# Designing a minibinder against DNA gyrase subunit A

A tyrosine sits among the aliphatic side chains of a helical patch on DNA gyrase subunit A from Nocardioides, with charged residues on either flank. That patch was the site for a 73-residue minibinder. All structures and binding effects here came from computation rather than measurement.

The target, possibly a single domain of the protein: MTFGRSVNDVRNDLRNAQEYIQVIEAILVAANDAHGVLDVVLLASGQPAARRALEEQYGLTEMQATAVLDMQLGRLNAVDVAEFERHYQELVERVATLTAELAAR

The starting binder: DNEEKIEEKLSEIKNKLKQIKKLIKFIKKVEKEDDDDGDEKRKDHKIFLAELQIRPLKFIIKKLIKEIEEILQ

Folding the sequences together gives this model.
């Protein structure tokens, strides 16, 4: 008997989606306090120090703080930020769908 | 045991590499699409989001590799 997707495939998709949401959340934190993020970076004594300061001041994981440091400043315009917010909602819905799929099995 | 832990991490790495391969293929497909007026912004957005999705995959792979190295010490 053949199934379209295994339980393990759905678990992997859910894990990957949850990790991706964390990156989007970090970008939105930066978009909502861009001046504060820049101040942290400008005062830091190197990239590792900047990352740790972002982790501490914004409650970010290492992965999230790295994503903020690598972000293109040009993406902080109002149009792209609105698209990040819309995309975040899509991902929340995708996580809910994958979670329901695992619960039904 | 350590061997079982290493195999679980390798399996996760394989899954994430498979996903990255799919995203790179998608980016290449988008780059080859015909450009009309107005489609340049749509293509840029698709590529950016795909690259952004690759970011956590790469980060987690690096972390898993480091964890395997620590087990093998």

The tyrosine is the target's Y20. The binder's second helix laid L49, L52, Q53 and P56 against it, while its first helix met the target's N12, R15, N16 and E19. Each mutant was built on the working design, the best so far, and compared with it. Substitutions always refer to the binder.

1. With L49I and Q53N, the modelled interface deteriorated sharply, and no reliable binding pose emerged. Both original residues had touched the target's Y20, and L49 also reached its H87. Isoleucine branches closer to the backbone and asparagine is shorter than glutamine, so either might have spoiled the fit.

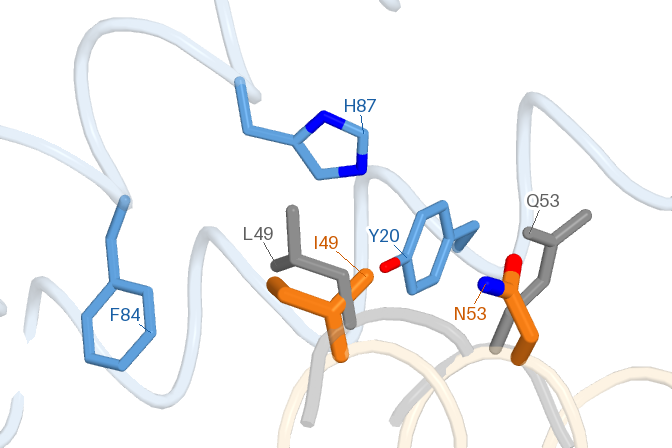
L49I and Q53N beside the target's Y20, F84 and H87, with old side chains gray, new ones orange and target residues blue. Here and below, any dashes link polar atoms that lie close in one sampled model; the description keeps to bonds found in a majority of the models.

2. F48Y, L49R and P56A together brought a severe deterioration. The model could not place this mutant with confidence. F48 had rested on the target's R75 and F84, L49 on H87, and P56 among E19, Y20, V23 and M63. Adding a hydroxyl and a charge while trimming the proline may have disrupted this largely nonpolar packing.

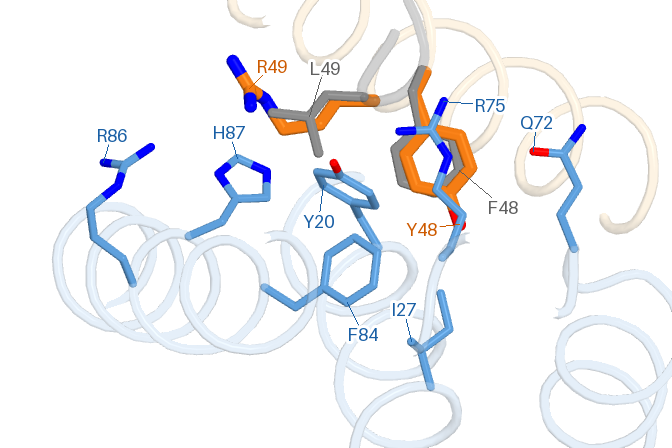
F48Y and L49R, overlaid on the earlier pose, near the target's Y20, R75, F84 and H87.

3. The modelled interface deteriorated badly with D44E and R55Y, leaving the pose uncertain. D44 had formed a salt bridge with the target's R75, and R55 another with its D70. Glutamate keeps the charge but tyrosine cannot form a salt bridge, making R55Y the likelier culprit.

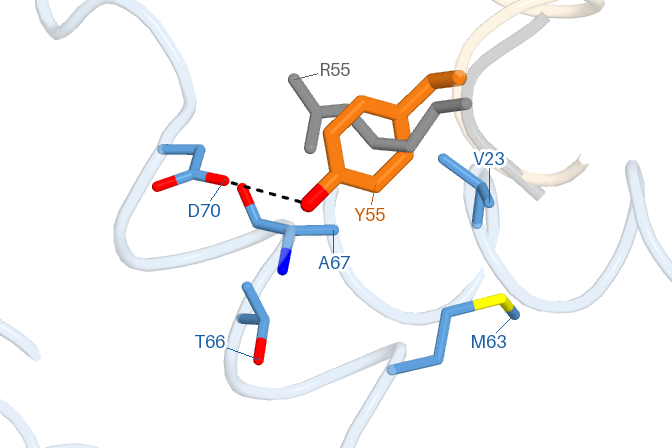
R55Y near the target's M63, A67 and D70.

4. Combining K16R, H45F and F48W made the modelled interface deteriorate. W48 kept the old contacts, and the binder's F45 and L52 both gained the target's F84. The binder's R16 still paired with the target's E19 but now pressed against its positively charged R15, while the binder's N15 lost both its partners. Repulsion may have unsettled the first helix.

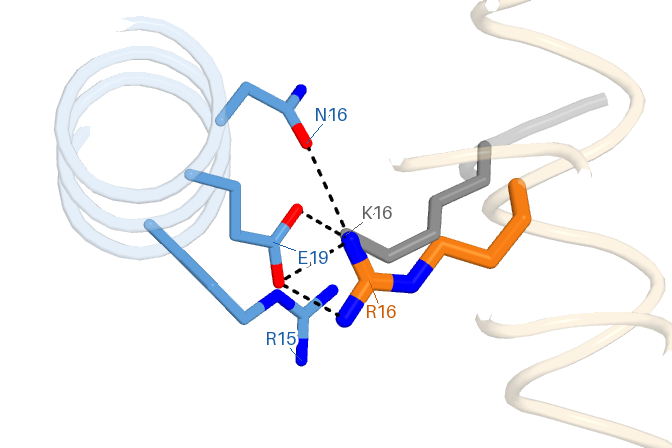
K16R with the target's R15, N16 and E19.

5. Q53I and I60N caused a steep deterioration, with no dependable pose. Q53 had leaned on the target's Y20, and I60 on its E19 and M63. A polar asparagine plausibly suits that methionine poorly, although the two effects could not be separated.

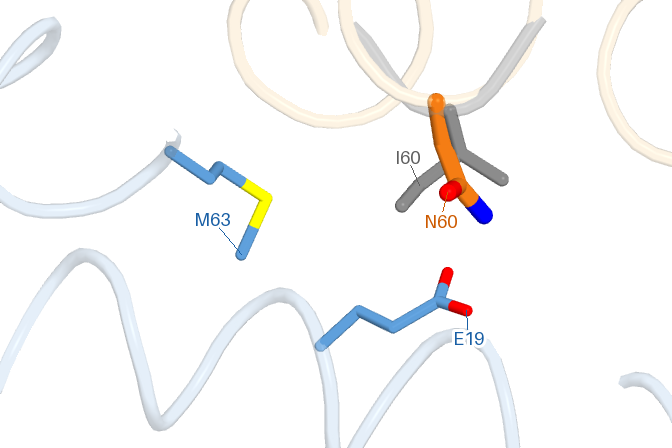
I60N, superimposed on the earlier pose, beside the target's E19 and M63.

6. With F48W and R55K, the modelled interface improved, and this mutant became the working design. W48 lay against the target's R75 and F84, and the binder's L52 again reached F84. K55 gave up arginine's packing on the target's A67 and D70 but preserved the salt bridge to D70. A broader ring may suit the flat arginine and phenylalanine groups, though either substitution could have supplied the gain.

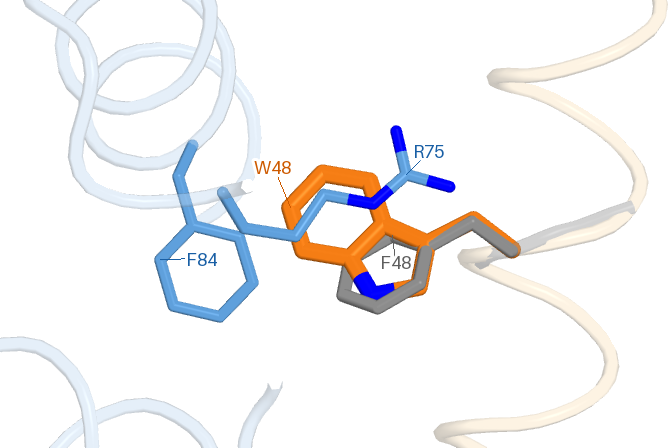
F48W next to the target's R75 and F84.

7. E12Y and P56F made the modelled interface deteriorate greatly. No convincing pose remained to inspect. The binder's E12 had touched the target's R15 at the edge of the site, whereas P56 had nestled in the middle, where a phenyl ring may be too bulky.

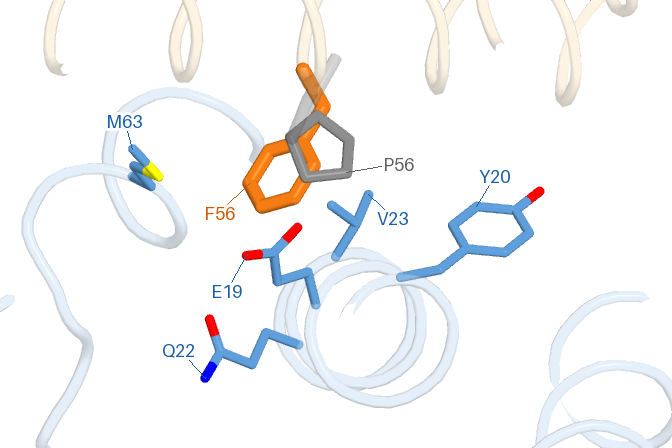
P56F among the target's E19, Y20, V23 and M63.

8. N15D and F59Y produced a large deterioration and an unresolved pose. The binder's N15 had hydrogen-bonded to the target's N16, and F59 had covered its E62 and M63. Aspartate removes a side-chain hydrogen-bond donor, and tyrosine adds a hydroxyl that needs a partner. Either could have been costly.

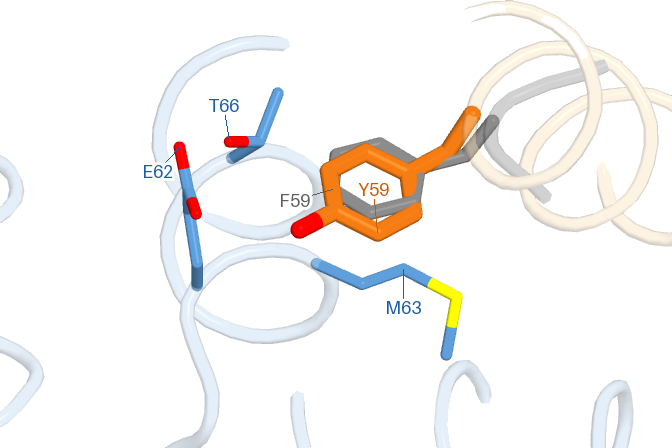
F59Y near the target's E62, M63 and T66.

9. E12Y, H45F and I60V improved the modelled interface, and all three were carried forward. The binder's Y12 still touched the target's R15 and now hydrogen-bonded to it, while the old glutamate's unfavorable proximity to the target's E19 was gone. F45 kept histidine's contact with the target's E83, and V60 kept E19 but let go of M63. Position 12 offered the clearest chemical explanation, but was not tested alone. With H45F and F48W both now accepted, suspicion for mutant 4 fell on K16R.

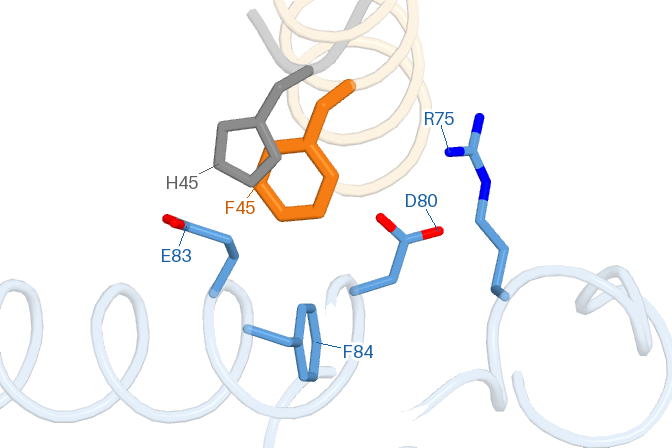
H45F with the target's R75, D80, E83 and F84.

10. After L23A and P56H, the modelled interface deteriorated heavily. H56 lacked proline's contact with the target's Y20. The binder's L52 also lost Y20 and F84, and its L57 lost the target's N16, suggesting that the larger ring had shifted the helix. Binder position 23 made no lasting target contact either way, though shrinking it could have affected the fold.

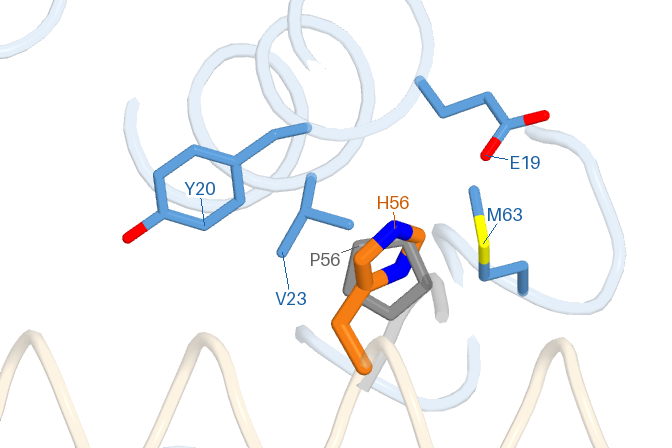
P56H amid the target's E19, Y20, V23 and M63.

11. A major deterioration followed P56F, F59Y and K62R. F56 touched the same target residues as proline, but the binder's L52 came away from Y20, I27 and F84, consistent with a bulky neighbor propping it up. Y59 kept the target's M63 and lost its E62. Binder position 62 stayed clear of the interface.

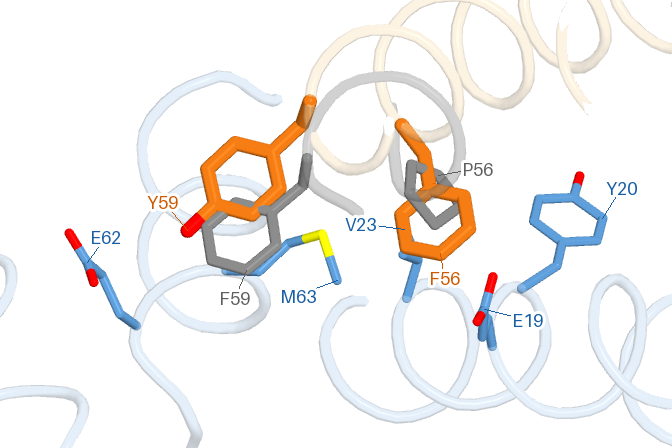
P56F and F59Y alongside the target's Y20, V23, E62 and M63.

12. K55E and V60I sent the modelled interface into a steep deterioration. The salt bridge to the target's D70 gave way to two neighboring negative charges, and the binder's P56 lost the target's Y20. I60, the starting residue, touched the target's E19 just as valine had, so the charge reversal was the probable cause.

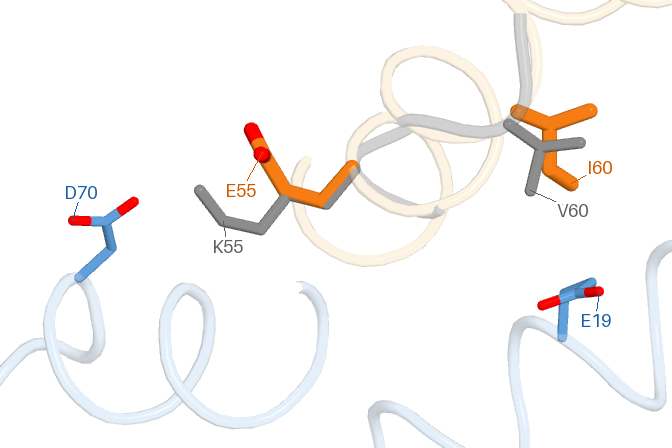
V60I and K55E with the target's E19 and D70.

13. K41Y and Q53E left the modelled interface essentially unchanged, and neither was kept. Where lysine had made no consistent contact, Y41 touched the target's V79 and D80 and hydrogen-bonded to D80. E53, similar in shape to glutamine, stayed on the target's Y20. The contacts did not explain the lack of a gain.

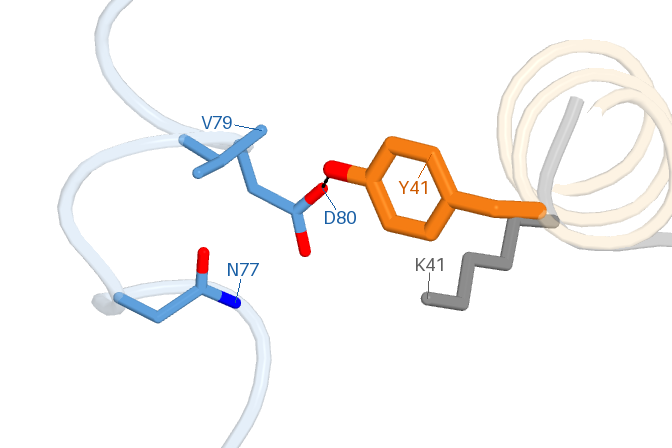
K41Y near the target's N77, V79 and D80.

14. The modelled interface deteriorated drastically under L52Y, F59M and V60K, and no pose could be trusted. L52 had fitted among the target's Y20, V23, I27 and F84, a hydrophobic hollow where tyrosine may be too long and polar. The other two substitutions removed a ring from the target's M63 and introduced a charge near its E19, so the blame may be shared.

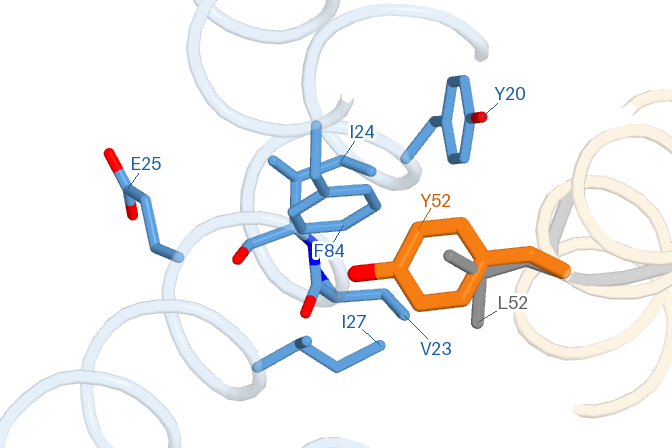
L52Y, laid over the earlier pose, among the target's Y20, V23, I27 and F84.

15. Q19L and Q53F deteriorated the modelled interface by a wide margin, again without a credible pose. The binder's Q19 had only grazed the target's N16, while Q53 sat on its Y20. Of the replacements at position 53, only glutamate had appeared in a tolerated mutant, hinting that glutamine's length and shape mattered.

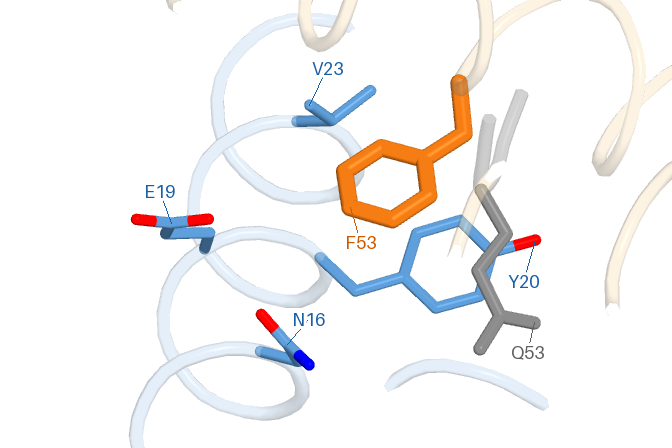
Q53F beside the target's N16, E19, Y20 and V23.

16. With Q19H and K41Y, the modelled interface held roughly steady, so the working design stood. The binder's H19 brushed the target's N16 as glutamine had. Y41 again hydrogen-bonded to the target's D80 and touched V79, this time adding E83. These peripheral contacts apparently counted for little.

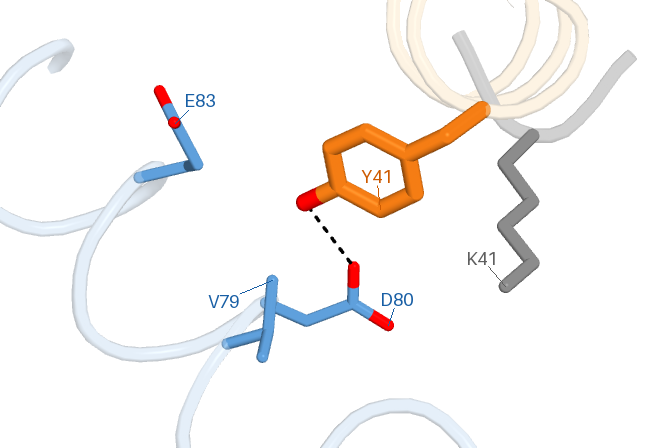
K41Y with the target's V79, D80 and E83.

The best design overall was mutant 9, carrying E12Y, H45F, F48W, R55K and I60V. Its predicted interface was confidently placed and improved on the starting one.

Its sequence: DNEEKIEEKLSYIKNKLKQIKKLIKFIKKVEKEDDDDGDEKRKDFKIWLAELQIKPLKFVIKKLIKEIEEILQ

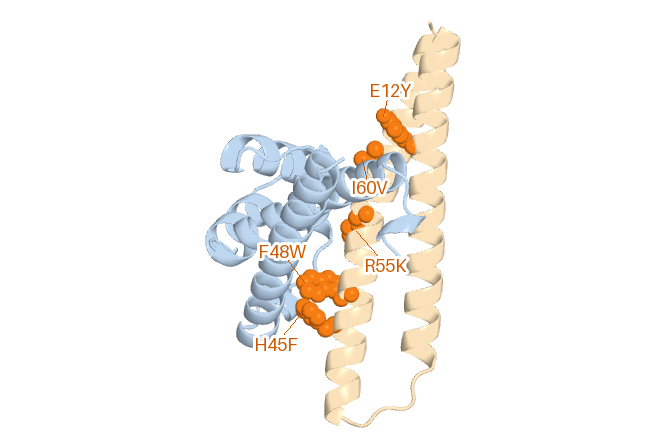
The final complex, with the target pale blue, the binder pale orange and side chains that differ from the start as orange spheres.

Since every mutant combined substitutions, the preferences at single positions remain inferences. At the center, the predictions favor compact nonpolar side chains: the binder's L52 and P56 against the target's Y20 and V23, with L49 on its F84 and H87. Around them, they favor a glutamine-shaped binder residue at 53, W48 against the target's R75 and F84, F45 on its E83, F59 over its M63, and a modest aliphatic residue at binder position 60.

On the polar flanks, the predictions favor a positive charge at binder position 55 for the target's D70, and the binder's D44 for R75. In the first helix, the binder's Y12, N15 and K16 suit the target's R15, N16 and E19 respectively. They argue against large rings at binder positions 52 and 56, an acid facing the target's D70, and probably an arginine crowding its R15.